Interviewer: We start with an 85-residue minibinder against prefoldin subunit 3.

The target sequence is: PMIRTQQGLRTSTPATPSPEHQEDVDSFMKQPGNETADTVLKKLDEQYQKYKFMELNLAQKKRRLKGQIPEIKQTLEILKYMQKKKESTNSLETRFLLADNLYCKALVPPTDKVCLWLGANVMLEYDIDEAQALLEKNLSTATKNLDSLEEDLDFLRDQFTTTEVNMARVYNWDVKRRNKDDSAKNKA

The starting design is: MRLVARAGNGYFELEMSDDIFEKLLRFLDRNADDPNGRALREFVDAGLRGEEVEPSSQREFMMHFMSVINMLGEFVAELEEEKAQ

Predicted starting complex, target first:
Amino acid sequence: PMIRTQQGLRTSTPATPSPEHQEDVDSFMKQPGNETADTVLKKLDEQYQKYKFMELNLAQKKRRLKGQIPEIKQTLEILKYMQKKKESTNSLETRFLLADNLYCKALVPPTDKVCLWLGANVMLEYDIDEAQALLEKNLSTATKNLDSLEEDLDFLRDQFTTTEVNMARVYNWDVKRRNKDDSAKNKA
Amino acid sequence: MRLVARAGNGYFELEMSDDIFEKLLRFLDRNADDPNGRALREFVDAGLRGEEVEPSSQREFMMHFMSVINMLGEFVAELEEEKAQ
Repeated sequence: PMIRTQQGLRTSTPATPSPEHQEDVDSFMKQPGNETADTVLKKLDEQYQKYKFMELNLAQKKRRLKGQIPEIKQTLEILKYMQKKKESTNSLETRFLLADNLYCKALVPPTDKVCLWLGANVMLEYDIDEAQALLEKNLSTATKNLDSLEEDLDFLRDQFTTTEVNMARVYNWDVKRRNKDDSAKNKA
Repeated sequence: MRLVARAGNGYFELEMSDDIFEKLLRFLDRNADDPNGRALREFVDAGLRGEEVEPSSQREFMMHFMSVINMLGEFVAELEEEKAQ
């Protein structure tokens, strides 16, 4: 962002003048604190930068969640395979198609335990059933958090667009005002 | 490209086209700080030297397998996002 945002300042977009009607912009400009177009455009730009910053932060969180969900799903598929093999004495080789032209072929020794990373420095051992339950819960939580982030991003994008429209209206109002002033200048 | 890890009578291996392998290398460079990314990178590096990864125990084999699969899940998601664009 080119201008420092006021983080934590809760400003909704001012009630947008609904039509491109000149009188609506004039009325908006008469509100307290709106003495000049420069002042209003500065306020709107600060609001715009705040929303942009919030959107960037949420988009980063969305990217992390979108990476986690496929990771959890892939791990759950492997655990289902291991659960099936828990009952056999050894030994069926199986292939996992992970993506076009990417295959995993595995023969996993019989085991009833797996290790999962909880964080960078912590790995714990779980029974396969415990690992499945944990990851199913984590998948549900991640999916719900992703849905919530998408709703928040939709809200921010609506606020963003409204602020841009308001900036354009004030800018165009000011250009028309300046042209009137320039035409009214005496021709010395 | 074919990469193998083996311990006792267990193993896993990855097979991929050269195009996918080049994308994997760039992905691993971006994820060098992730422990699962480092585990997958070690597997890749061993394969490039013509070596198999030989975990010293079944527990280490399972840890390595799970780390590799976890990281591959994120890589696959990135491949699918590229196709959607």

How does it sit?

Designer: Its second strand pairs with the target strand around Y103 to L107, while its third helix lies across a target helix and the neighbouring sheet. The structures are computed rather than measured, as is every verdict on a mutation's effect on binding. Each trial alters the best design so far, the reference.

Interviewer: What do F12D, Q58A and F61I do together?

Designer: Binder F12, on the pairing strand, touches target A106, while the other two rest against target P109. The variant ranks lower, with no reliable pose. Burying a charge may be costly, but no single mutation can be blamed.

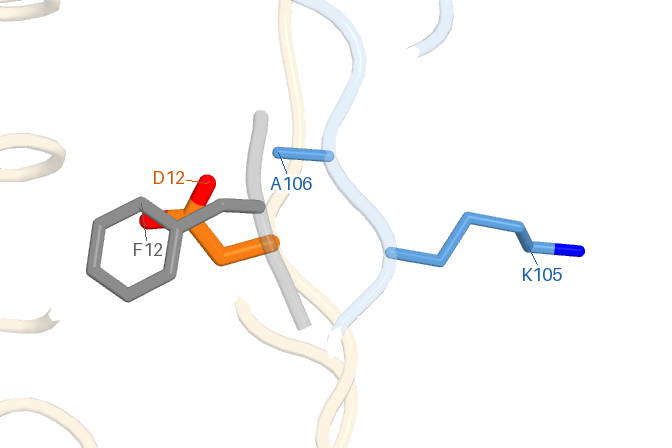
F12D beside target K105 and A106, with the old side chain gray, the new one orange and target residues blue. These views use one predicted model apiece and draw its polar contacts as dashes; the description keeps to bonds found in a majority of the models.

Interviewer: And F65I?

Designer: Binder F65 reaches from the third helix to target I78, A106 and V108. The mutation is expected to hurt. The binder's placement becomes uncertain, perhaps because isoleucine cannot span that hydrophobic patch as the ring does.

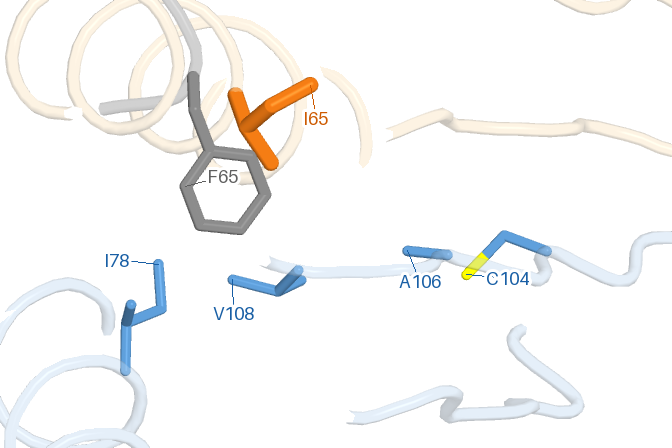
F65I near target I78, A106 and V108.

Interviewer: Suppose F65I comes with I20M and Q58E?

Designer: That also alters binder I20, which grazes target D100, N101 and L102, and the glutamine against target P109. This ranks worse too. No dependable pose emerges, and F65I alone could account for that.

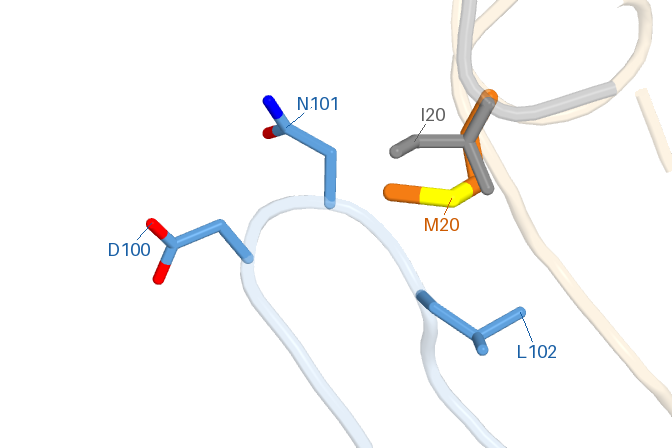
I20M beside target D100, N101 and L102.

Interviewer: What about Y11M, Q58F and I69V?

Designer: Binder Y11 hydrogen-bonds to target E93, touches K105 and L107, and pairs backbones with the latter. Binder Q58 meets target P109, and binder I69 meets target Q74 and I78. The combination is predicted to bind more weakly. Without a trustworthy pose, the cause stays open.

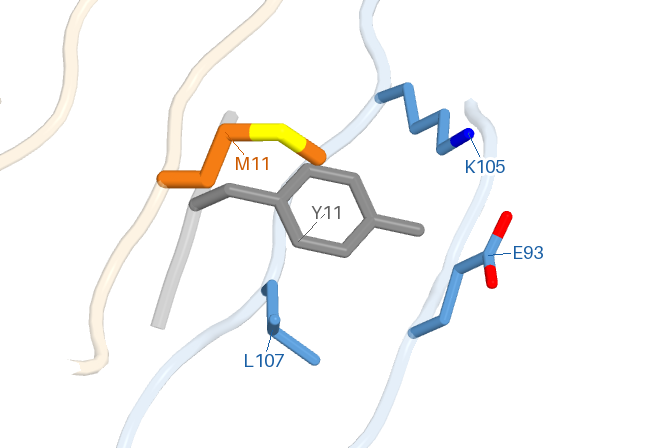
Y11M with target E93, K105 and L107.

Interviewer: How does F12L fare?

Designer: It replaces the ring against target A106, and it ranks lower. The complex is poorly defined. Since leucine is also nonpolar, the ring's size or shape probably matters.

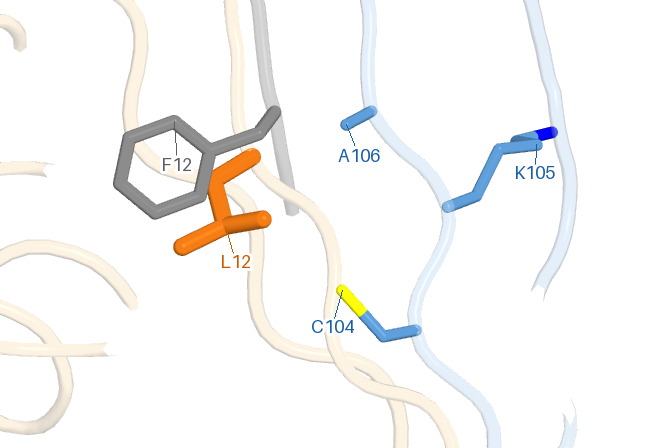
F12L beside target C104, K105 and A106.

Interviewer: And M16L?

Designer: Binder M16, at the end of the pairing strand, leans on target L102. With leucine, the design is predicted to bind worse and has no clear placement. A branched side chain may fit less easily than flexible methionine.

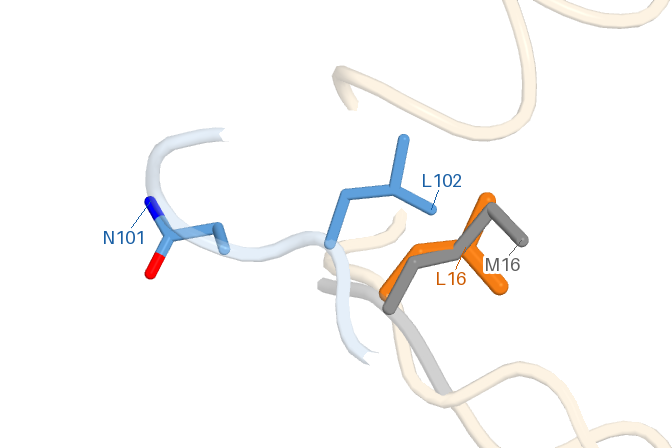
M16L near target N101 and L102.

Interviewer: What happens with I20N?

Designer: Binder I20, in the first helix, only brushes target D100 to L102. The variant ranks worse, with no convincing pose. Such light contacts hardly explain it, though isoleucine may support the binder's own fold.

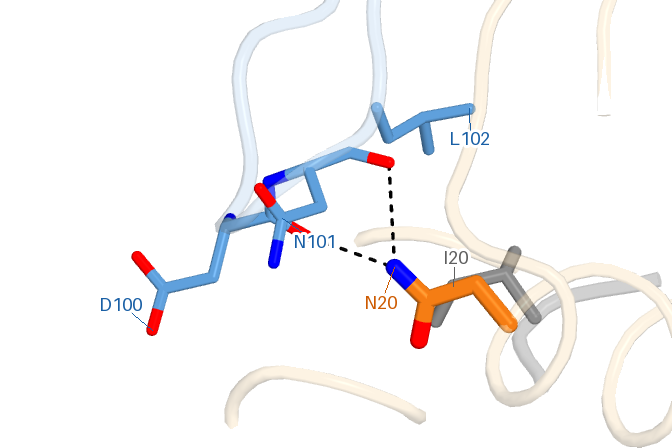
I20N beside target D100, N101 and L102.

Interviewer: And N70T?

Designer: Binder N70, in the third helix, touches target E71 and hydrogen-bonds to target T75. Threonine is expected to hurt, so the start remains the reference. The pose is unreliable, possibly because branching next to the backbone suits a helix poorly.

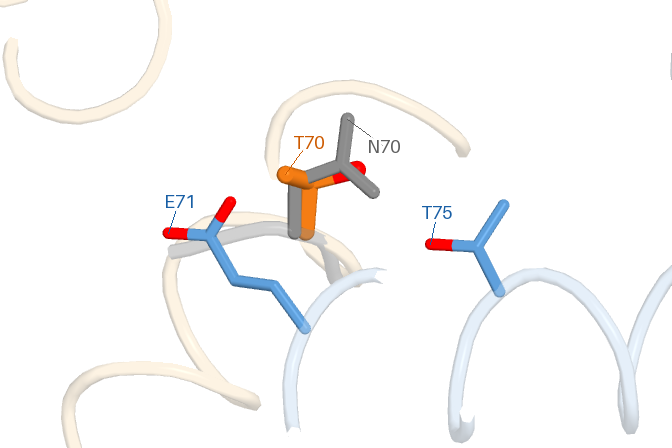
N70T facing target E71 and T75.

Interviewer: What does I69M do?

Designer: Binder I69 lies against Q74 and I78 on the target helix. This variant is predicted to bind more tightly and becomes the reference. Methionine keeps those contacts and reaches target F96, L98 and C104, so its length seems to fill hydrophobic space between helix and sheet. Binder M62 also gains contact with target T111, and binder M66 with target I78.

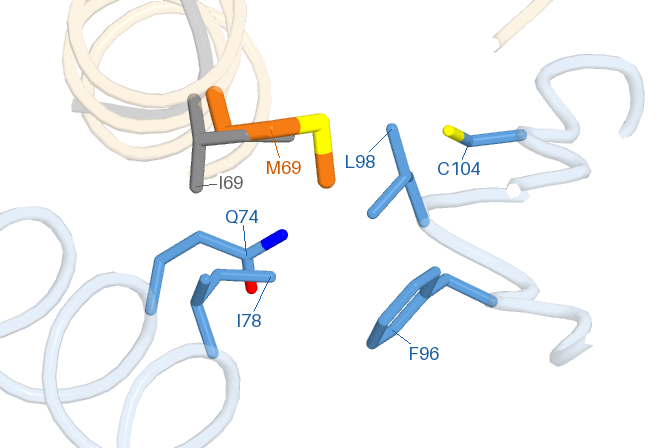
I69M among target Q74, I78, F96, L98 and C104.

Interviewer: And N70A?

Designer: This removes the asparagine that meets target E71 and T75. The design ranks far higher, and the mutation is carried forward. Alanine still touches target E71 but gives up the hydrogen bond to T75, while binder N36 gains one to target E71. Unlike threonine, alanine is both tiny and helix-favoring, which may let the helices settle together.

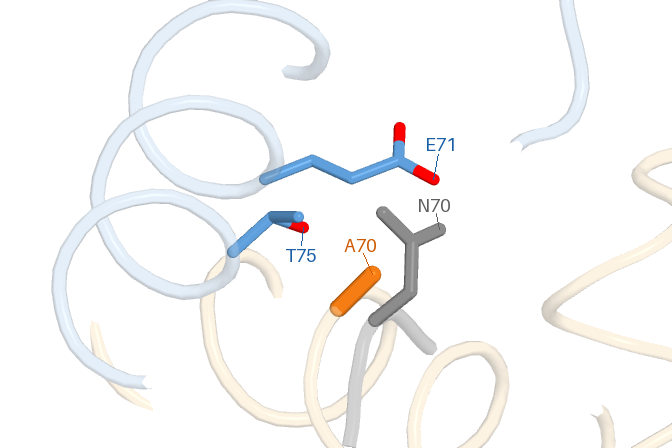
N70A facing target E71 and T75.

Interviewer: What about L14Y?

Designer: Binder L14, midway along the pairing strand, touches target C104. The variant is predicted to bind much more weakly and is dropped. Tyrosine keeps that contact, but binder M69 loses target L98 and C104, suggesting that the bulky ring crowds the methionine out.

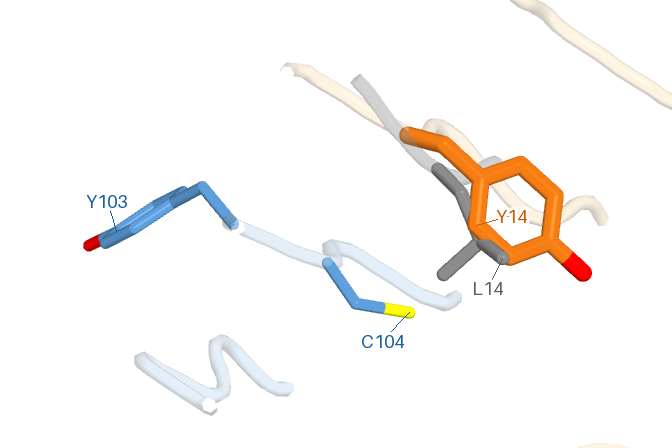
L14Y beside target Y103 and C104.

Interviewer: And N36Y?

Designer: Binder N36, in the second helix, hydrogen-bonds to target E71 and W117. The variant ranks about the same, so the reference stands. Tyrosine lies against target W117 instead, and binder A70 loses touch with target E71. The new packing may offset the lost bonds.

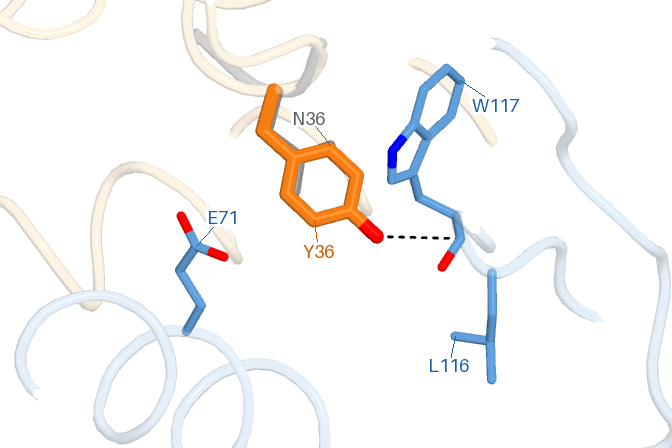
N36Y near target E71, L116 and W117.

Interviewer: How do Y11N, L14I and D34R fare together?

Designer: Binder Y11 engages target E93 and L107, binder L14 touches target C104, and binder D34 sits in a loop near the like charge of target E71. Predicted binding is essentially unchanged, and none is kept. Asparagine retains only the backbone bond to target L107, isoleucine still meets target C104, and arginine forms a salt bridge with target E71. Binder N9 picks up target P109, while binder A70 loses target E71. Gains and losses may cancel.

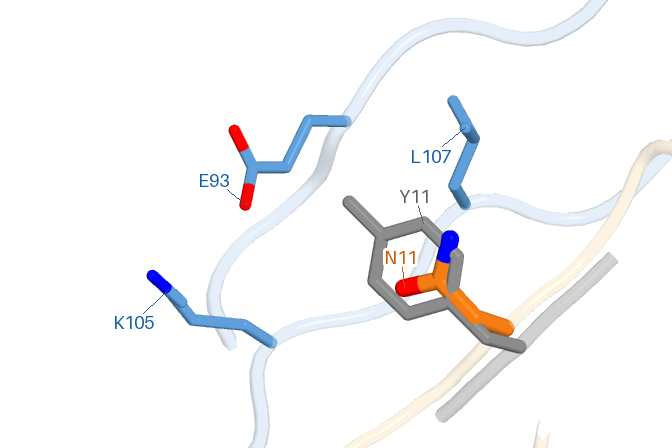
Y11N with target E93, K105 and L107.

Interviewer: What about E15H, D34Y and E74R?

Designer: Binder E15 pairs backbones with target Y103. Binder D34 and E74 both lie near acidic target E71, and the glutamate also touches target G67. The trio is predicted to bind better and enters the reference. Histidine keeps the backbone bond and rests on target Y103 and K105, although binder E13 stops packing against that lysine. Tyrosine makes no lasting contact. Arginine still touches target G67 and forms a salt bridge with target E71. Turning repulsion into attraction plausibly contributes, but the trial isolates no mutation.

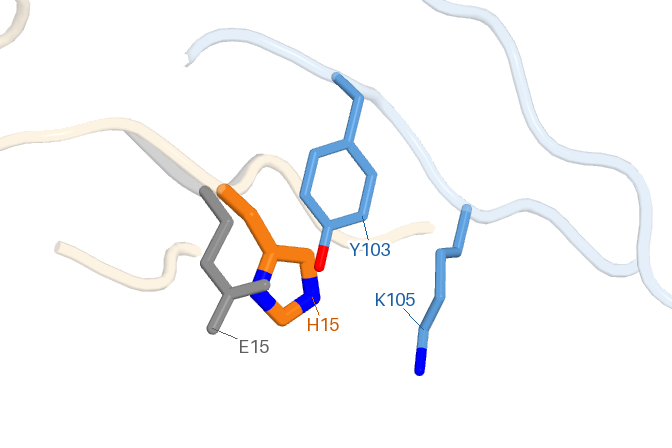
E15H beside target Y103 and K105.

Interviewer: And H15Y, F61W and M63V?

Designer: Binder H15 rests on target Y103 and K105, binder F61 now just skims target L107 and P109, and binder M63 touches target C115 and M123. The variant ranks about level and is set aside. Tyrosine and valine preserve the old contacts, and tryptophan settles against target V108 and P109, but binder N36 loses its bond to target W117. These positions appear to have some latitude.

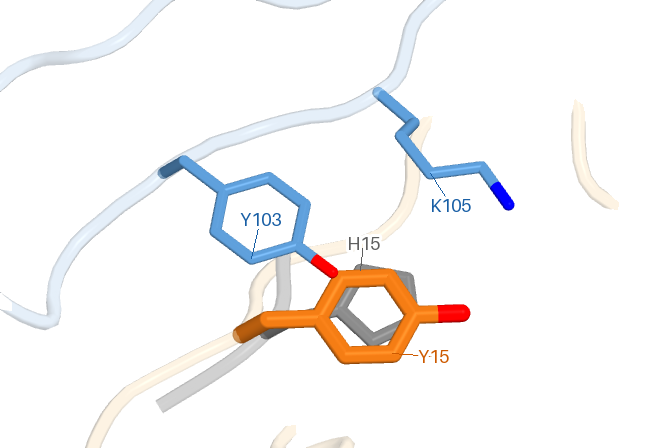
H15Y beside target Y103 and K105.

Interviewer: What does P35N do?

Designer: Binder P35, in the second helix, sits against target W117. The mutation is expected neither to help nor to hurt, so proline stays. Asparagine keeps that contact, which may be all the position needs. Binder L14 and I20 gain target L102, while binder H15 loses target K105.

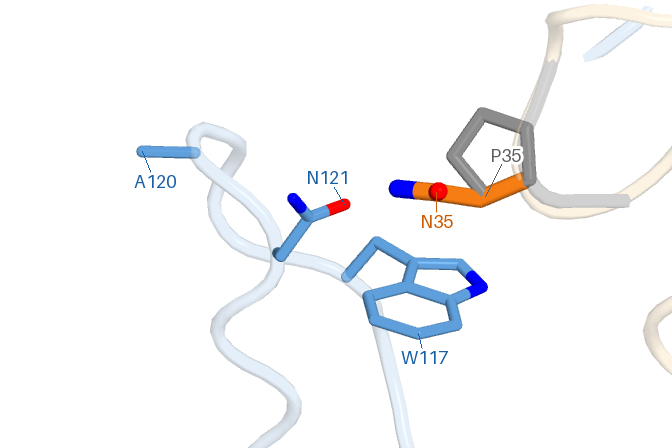
P35N near target W117, A120 and N121.

Interviewer: And R59L?

Designer: Binder R59, in the third helix, forms a salt bridge with target E125. The ranking hardly moves, and the reference holds. Leucine only grazes target C115, and binder N36 loses its bond to target W117. The bridge apparently adds little, perhaps because water competes for those charges.

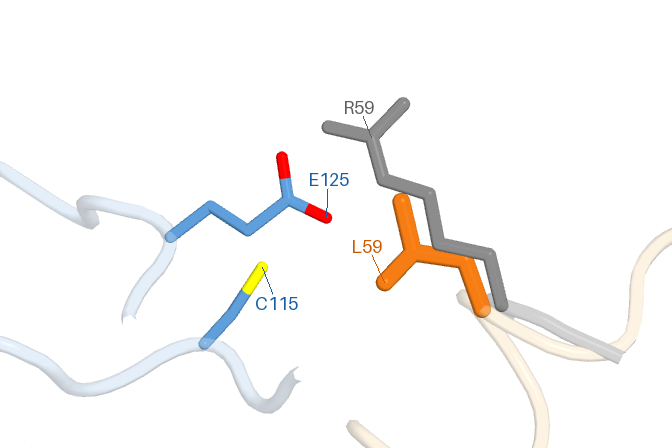
R59L near target C115 and E125.

Interviewer: Which design ranks highest overall?

Designer: The one carrying E15H, D34Y, I69M, N70A and E74R. It ranks far better than the start, and its interface is confidently predicted.

Its sequence is: MRLVARAGNGYFELHMSDDIFEKLLRFLDRNADYPNGRALREFVDAGLRGEEVEPSSQREFMMHFMSVMAMLGRFVAELEEEKAQ

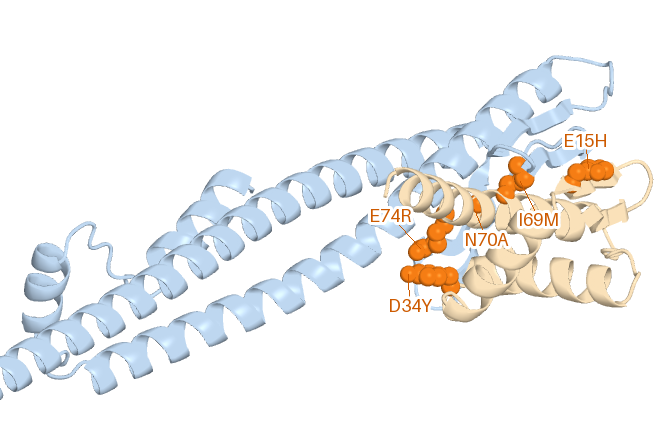
The whole final complex, with the target pale blue, the binder pale orange and side chains that differ from the start as orange spheres.

Interviewer: So what does this target want from a binder?

Designer: The predictions favor a strand paired with target Y103 to L107, beside a hydrophobic core. On the binder, that means a long, flexible methionine at 69 reaching target F96, L98 and C104, and a small alanine at 70 facing the target helix. They also favor keeping binder F12, F65, M16 and I20, with a medium aliphatic side chain at 14.

Near target E71 they lean toward neutral or positive side chains, such as arginine at binder 74, though that evidence comes from combined mutations. Binder positions 35, 36 and 59 tolerate the substitutions tried. What to avoid on the binder is a bulky ring at 14, smaller replacements for the rings at 12 and 65, leucine at 16, polar asparagine at 20 and branched threonine at 70.